# Designing a nanobody against a DUF968 protein

The target was a DUF968 domain-containing protein from Hyphomicrobiales, and the sequence used may be one domain of it.

Target sequence: MGFAVNRPSTAFSLSPTDRKRPAKKDADYLKWLHELPCVVTGVRPVDPAHVSYADPRYGKRERGKSEKADDRWAVPLCRAEHDKQHSMDERAYWQSVGIDPLQVALAIYGVKGDNTMAEIIIRNARQKP

The site was a largely nonpolar helical surface bordered by loops, and the binder was a nanobody (VHH) of 124 residues.

Starting design: QVQLVESGGGLVQAGDSLRVSCAGSGFFGTLLILGWFRQAPGKEREFVASILPFVLTSYADSVRGRFTISRDNAESMMYLQMNSLKPEDTAVYYCAASRGYSRGTALEEKYDYWGQGTQVTVSS

Structure prediction before any mutation:
């Protein structure tokens, strides 16, 4: 019998891993991100782009290179920008576009399901404070 | 885990300006909504202002144009700049925060964390 005696994958939180806990999933959030414009360019369509680097301001620790961060730390990027991000260092990419993706993720995850508010947040993030 | 502490209150004259501050601890950057409420003696606590990331602000009609809310996630601070103060602004000012969003950021029940308050007194 599998460890999960009919429990979700989080039941394996009792199992040791290379890391202290598995990434938290939120498939509905990732699906919803496809309805939003790219945080960098404002165009559609987008894919979720997970941010993997640490930031103690958010209590976020770094994930390994082959592991995705919790789904809540994903932001919408169009294919062109997502490809560009993958072709270079992740921090360098976000610094080059002048956007804090963790602040964006915090805000849009906080308004999950509200497209109008999420689009306002994304537009304002591009204009920089 | 998150703690909020207000400071900067005091006694001022009508027409003066005053800035109150809210210092956060713990994972302050995870707080989506930050807000200010106030309570005058014998009255219910009322909404003053709220702020979401990227300068999305709301104000009570009685303070609009005179008060400005701001936040600094890097320093774990929120501020309320209060200009053109009136005696009716006399109150204990509370900072508040929530991790989650729902419409109605002026409603106390939307806020999970509260500070202890700082007294602002405006004399004639």
């Amino acid at each position: 019998m599998g460890f999960a005696v009919n429990r979700p994958s989080t039941a394996f939180s009792l199992s040791p891993t290379d890391r202290k806990r598995p990434a938290k999933k939120d498939a509905d959030y990732l699906k919803w991100l496809h309805e939003l414009p790219c945080v960098v360019t404002g165009v559609r369509p987008v894919d979720p782009a997970h941010v993997s680097y640490a930031d103690p301001r958010y209590g976020k620790r770094e994930r390994g290179k082959s592991e995705k961060a919790d789904d809540r730390w994903a932001v919408p990027l169009c294919r062109a920008e997502h490809d560009k991000q993958h072709s270079m260092d992740e921090r360098a990419y976000w610094q080059s576009v002048g956007i804090d993706p963790l602040q964006v993720a915090l805000a849009i995850y906080g308004v999950k399901g509200d497209n109008t508010m999420a689009e306002i947040i994304i537009r304002n993030a591009r204009q920089k404070p | 885990q998150v703690q909020l502490v207000e400071s900067g209150g005091g006694l001022v004259q009508a027409g003066d300006s005053l800035r109150v501050s809210c210092a956060g601890s713990g994972f302050f950057g995870t707080l989506l909504i930050l807000g200010w409420f106030r309570q005058a003696p014998g009255k219910e606590r009322e909404f003053v202002a709220s702020i979401l990331p990227f300068v999305l602000t709301s104000y009570a009609d009685s303070v609009r144009g005179r008060f400005t809310i701001s936040r600094d996630n890097a320093e774990s601070m929120m501020y309320l700049q209060m200009n053109s103060l009136k005696p009716e602004d006399t109150a204990v000012y509370y900072c508040a925060a929530s991790r989650g969003y729902s419409r109605g950021t002026a409603l106390e029940e939307k806020y999970d964390y509260w500070g202890q308050g700082t007294q602002v007194t405006v004399s004639s």

Numbering is sequential along each chain and follows no antibody scheme. At the start, the binder's CDR1 reached from the target loop R57–G59 to target A107 and G110. CDR2 lay across helical target residues including Q103, I120 and I121, and CDR3 met target G110, V111, D114 and M117.

All structures and binding effects described here were computed, not measured. Each mutant was made from the current lead, meaning the best design up to that point.

## 1. G29I and T30M

In CDR1, G29 made a backbone-to-backbone hydrogen bond with target R57, and T30 rested against target Y58. Predicted affinity fell when they became isoleucine and methionine, so the starting design remained the lead. The mutant could not be placed reliably on the target. Larger side chains may have crowded the target loop, but neither mutation was tested alone.

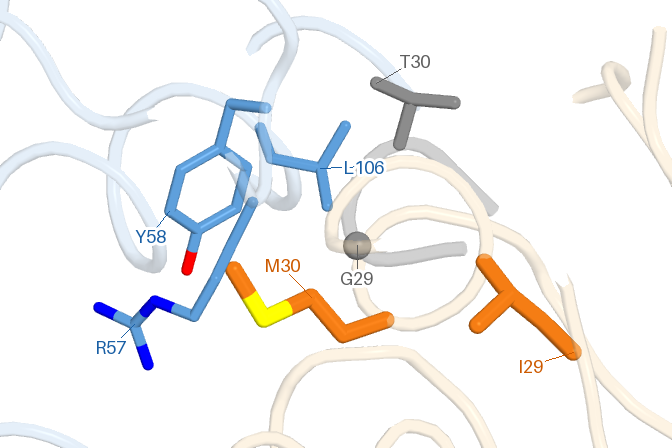
G29I and T30M laid onto the earlier pose near target R57, Y58 and L106, with old side chains in gray, new ones in orange and target residues in blue. In every panel, a dashed line is a polar contact in that particular model; only those that persist from model to model count as bonds in the text.

## 2. F27V, L56F and G100K

This mutant changed all three CDRs. F27 had contacted target G59 and L56 had contacted target I120, while G100 had no stable partner. The result was expected to be a stronger binder and became the current lead.

V27 only grazed target G59, K100 only grazed target G110, and F56 held no lasting contact. The binder shifted, however, bringing F54 onto target A107 and V55 onto target M117 and I120. P53 lost its packing against target Q103 and A107, and R103 lost its salt bridge to target D114. A better seating of CDR2 on the nonpolar helices may have outweighed those losses.

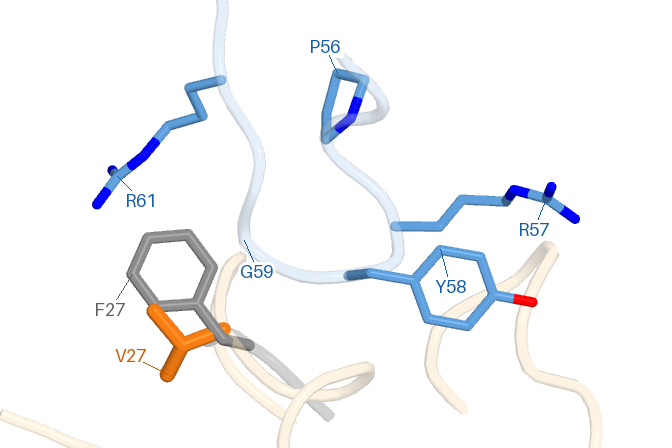
F27V beside target P56, R57, Y58, G59 and R61.

## 3. F54Y and S58K

F54 in CDR2 lay against target Q103, V104, A107, I121, N124 and A125, with a backbone hydrogen bond to N124. S58 had no regular contact. Computed binding went up with the two mutations, and both were carried forward.

Y54 kept the same partners as phenylalanine, as might be expected of a similar ring, and K58 did not engage the target. The contacts therefore did not explain the gain.

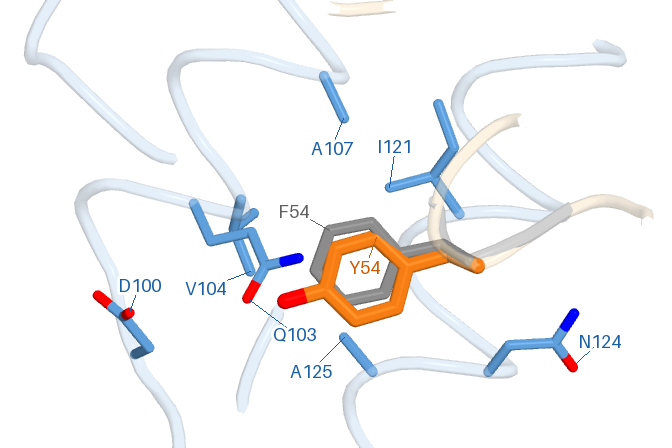
F54Y among target Q103, V104, A107, I121 and N124, with the old binder laid onto the new pose.

## 4. I33T, P53L, Y54F and E109S

In CDR2, P53 only brushed target Q103 and I121, whereas Y54 held the broad set of contacts just described. I33 in CDR1 and E109 in CDR3 had no stable partners. Predicted affinity rose, making this mutant the current lead.

The pose moved again. L53 settled against target A107, V111, M117 and I121, and the restored F54 now sat on target Q103, L106 and A107. F56 reached target M117 and I120, and T30 reached target L106. In exchange, G29 lost its hydrogen bond to target R57, L32 left target A107, and V55 left target M117. Leucine plausibly filled a hydrophobic patch that proline could not reach, although its share cannot be separated from those of the other three mutations.

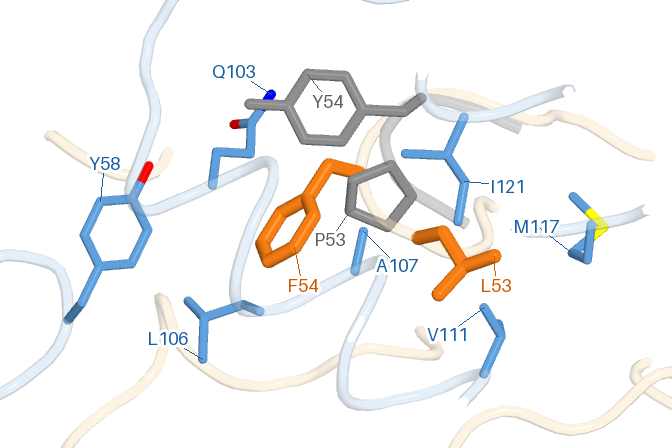
P53L and Y54F near target Q103, L106, A107, V111, M117 and I121, with the old binder laid onto the new pose.

## 5. L53I and F54N

L53 occupied the patch around target V111 and I121, next to F54 on target Q103, L106 and A107. Replacing them with isoleucine and asparagine sent computed binding sharply down, and the lead was kept.

No dependable pose emerged. Asparagine would put a small polar group where a ring had covered nonpolar surface, and isoleucine branches closer to the backbone than leucine. Either could have spoiled the fit.

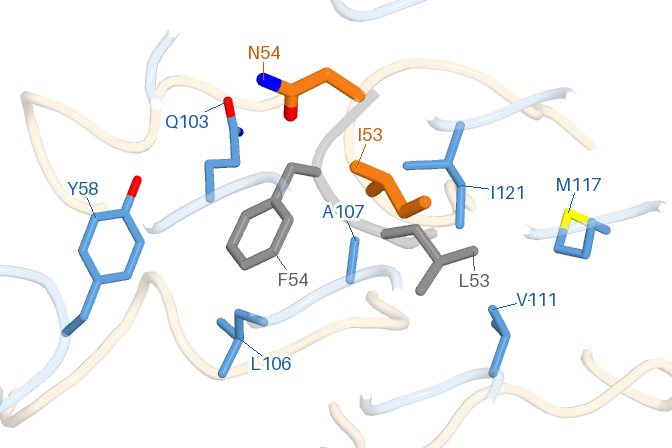
L53I and F54N with target Q103, L106, A107, V111, M117 and I121.

## 6. L52I and R103K

L52 in CDR2 made no consistent contact, while R103 in CDR3 was again salt-bridged to target D114 in the current lead. With these two conservative mutations, the nanobody was expected to be a stronger binder, and it took over as lead.

I52 also stayed off the target, and K103 made only slight contact with target D114. The salt bridge thus appeared dispensable, but nothing in the contacts accounted for the improvement.

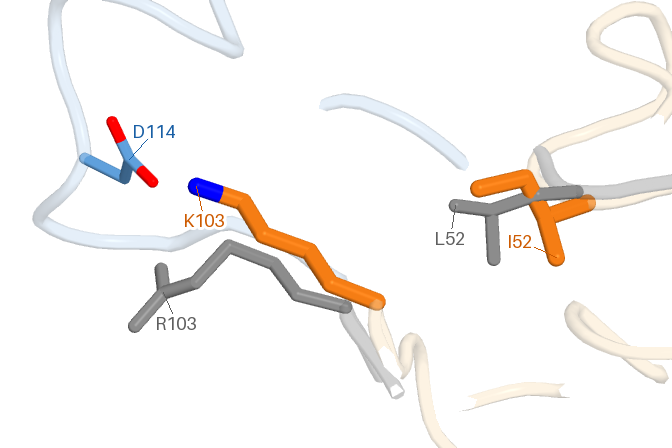
R103K and L52I, shown with target D114.

## 7. G29P and L107P

Prolines replaced G29, which lightly touched target R57, Y58 and L106, and the binder's L107, a CDR3 residue with no stable partner. Predicted affinity fell steeply, and neither was retained.

P29 actually packed against target R57 and Y58, while P107 remained out of contact, so the contacts alone did not explain the loss. Proline restricts the backbone and removes an amide hydrogen, which may have strained either loop.

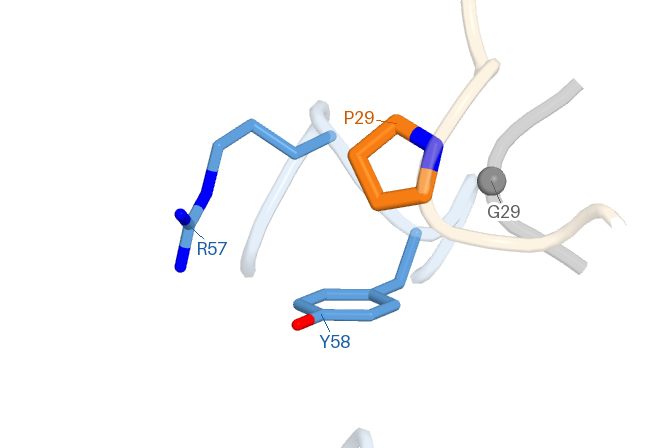
G29P next to target R57 and Y58.

## 8. G29P, L32Y, F54I and Y101R

Before these mutations, G29 skimmed the target loop, L32 leaned on target L106, F54 covered target Q103, L106 and A107, and Y101 met target V111. The mutant was expected to be a much weaker binder and was set aside.

Its position on the target was uncertain. Three packing residues had changed shape or charge together, and the proline may have added strain, so no single cause could be assigned.

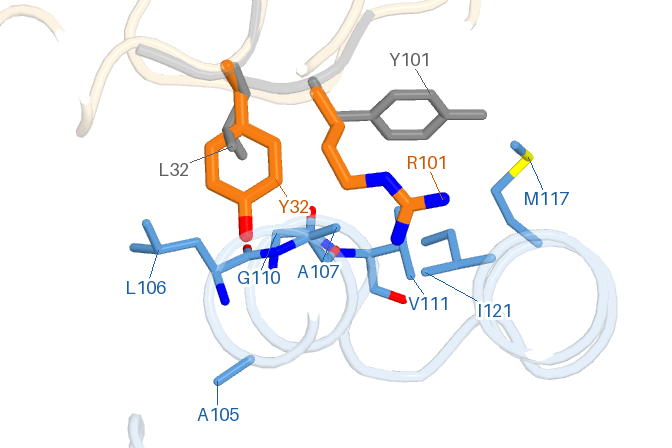
Y101R and L32Y laid onto the earlier pose, near target L106, A107, G110, V111 and M117.

## 9. V27L, L32E and Y101E

V27 was in marginal contact with target G59, while L32 and Y101 covered target L106 and V111, respectively. Computed binding went far down, leaving the lead unchanged.

L27 brushed target P56–G59 and E32 still lay against target L106, but E101 only grazed target G110. T30 lost target L106 and L53 lost target V111. New packing of V55 on target I121, and hydrogen bonds from framework N73 to target R57 and Y58, did not compensate. A likely reason was the cost of placing charged glutamates by nonpolar surface, where they lose water without finding a partner.

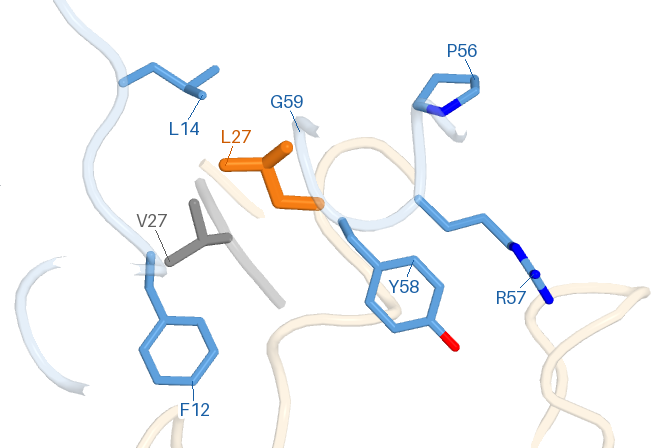
V27L near target F12, L14 and P56–G59.

## 10. L53F and F56Y

L53 fitted among target A107, V111, M117 and I121, and F56 lay on target M117 and I120. Enlarging both brought a large fall in predicted affinity, and the mutations were dropped.

The complex could not be modelled with confidence. Phenylalanine may have been too bulky at position 53, or the added hydroxyl at 56 may have been ill suited to its nonpolar neighbours.

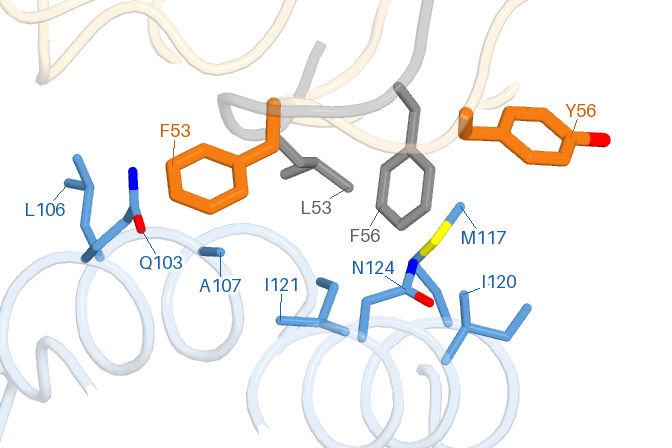
L53F and F56Y with target A107, M117, I120 and I121.

## 11. L32P and F54M

L32 and F54 both contacted target L106, and F54 also reached target Q103 and A107. The lead stayed in place, because this mutant was expected to bind far more weakly.

There was no trustworthy pose to inspect. Proline could have distorted CDR1, and flexible methionine may have been a poor substitute for a flat ring.

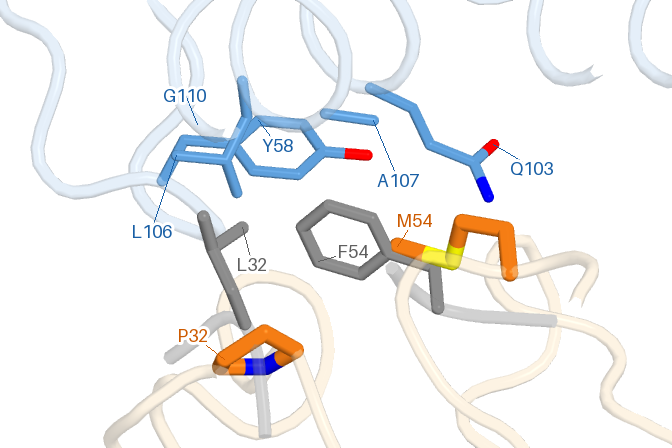
F54M and L32P near target Y58, Q103, L106, A107 and G110.

## 12. T30Y and V55S

T30 bridged target Y58 and L106, whereas V55 only skimmed target Q103 and N124. Computed binding went down, and the pair was not kept.

Y30 retained target L106 but lost Y58, S55 lightly touched target N124, and V27 gained packing on target G59. Tyrosine may have been too large to sit between loop and helix as threonine did, though V55S could also have contributed.

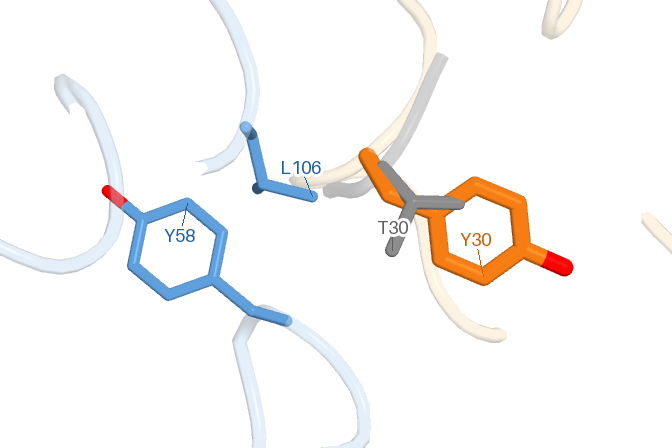
T30Y beside target Y58 and L106.

## 13. T30E, F54M and F56H

These mutations altered T30 on target Y58 and L106, F54 on the target helix around A107, and F56 on target M117 and I120. Predicted affinity dropped greatly, so the current lead stood.

No binding arrangement was well supported. Glutamate and histidine would bring polarity to hydrophobic contacts while methionine removed a ring, and any of these might have mattered.

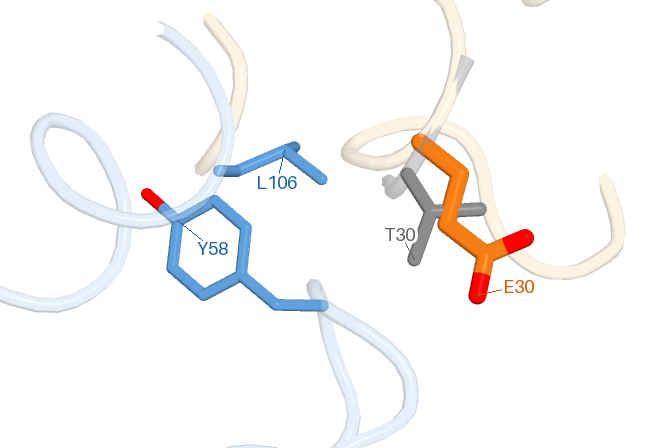
T30E with target Y58 and L106.

## 14. T30I and K103W

T30 contacted both target Y58 and L106, and K103 just reached target D114. With isoleucine and tryptophan in their places, computed binding went down by a wide margin, and the mutant was discarded.

The binder shifted, with I30 keeping only target Y58 and W103 finding no lasting partner. N73 gained a hydrogen bond to target Q103, but L32 lost target L106 and L53 lost target V111. The reduced hydrophobic packing probably outweighed the new bond, whichever mutation caused the movement.

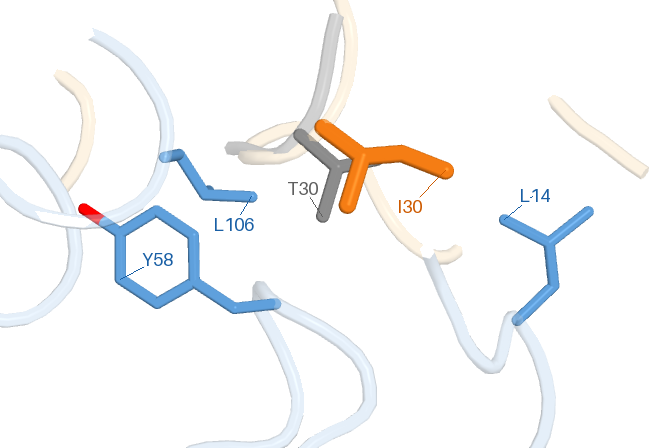
T30I near target L14, Y58 and L106, with the old binder laid onto the new pose.

## 15. T30I, F54T and Y101R

One packing residue changed in each CDR: T30 by target Y58 and L106, F54 by target Q103, L106 and A107, and Y101 by target V111. A much weaker binder was expected, and the lead was retained.

The pose was unresolved. Threonine would cover far less surface at position 54, and arginine would bring charge beside a valine, although the effects were not separated from that of T30I.

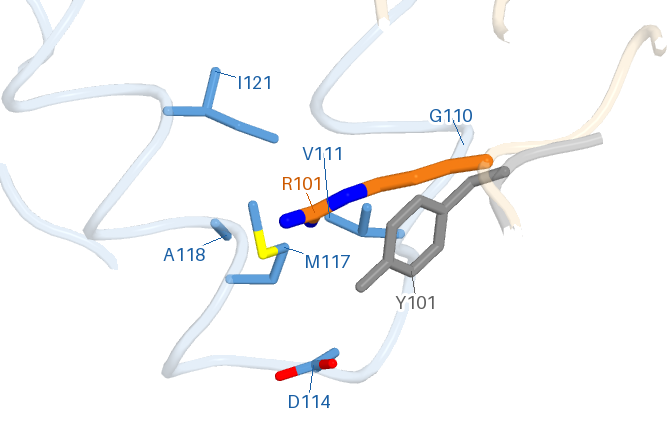
Y101R laid onto the earlier pose, near target G110, V111, D114 and M117.

## The final design and what the target wants

Mutant 6 was the best overall, with a confidently modelled interface and a predicted affinity far above that of the start. It carried F27V, I33T, L52I, P53L, L56F, S58K, G100K, R103K and E109S.

Final sequence: QVQLVESGGGLVQAGDSLRVSCAGSGVFGTLLTLGWFRQAPGKEREFVASIILFVFTKYADSVRGRFTISRDNAESMMYLQMNSLKPEDTAVYYCAASRKYSKGTALESKYDYWGQGTQVTVSS

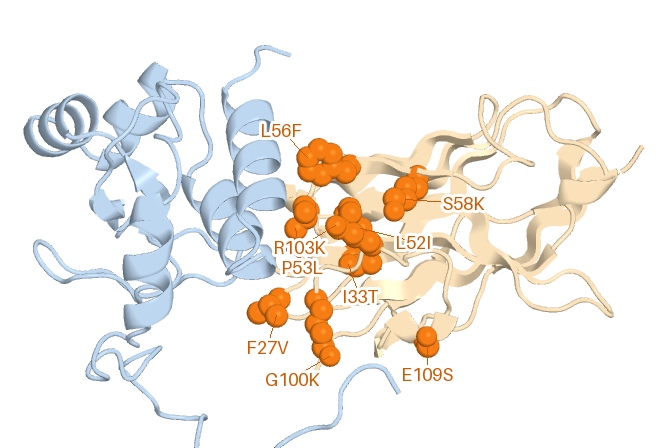
The final complex, with the target in pale blue, the binder in pale orange and side chains that differ from the start as orange spheres.

The predictions favored a closely fitted hydrophobic interface centred on CDR2. That meant leucine at 53 against target A107, V111, M117 and I121, an aromatic ring at 54 against target Q103, L106 and A107, and phenylalanine at 56 against target M117 and I120. Tyrosine also served at 54 in an earlier pose. Around this core, they favored a compact threonine at 30 between target Y58 and L106, leucine at 32 on target L106, and tyrosine at 101 on target V111. A salt bridge to target D114 did not appear necessary.

Because mutations always came in groups, these individual preferences remain inferences. The predictions argued against charge at binder positions 30, 32 and 101, extra bulk at 30 and 53, loss of the ring at 54, more polar rings at 56, and new prolines in the CDRs.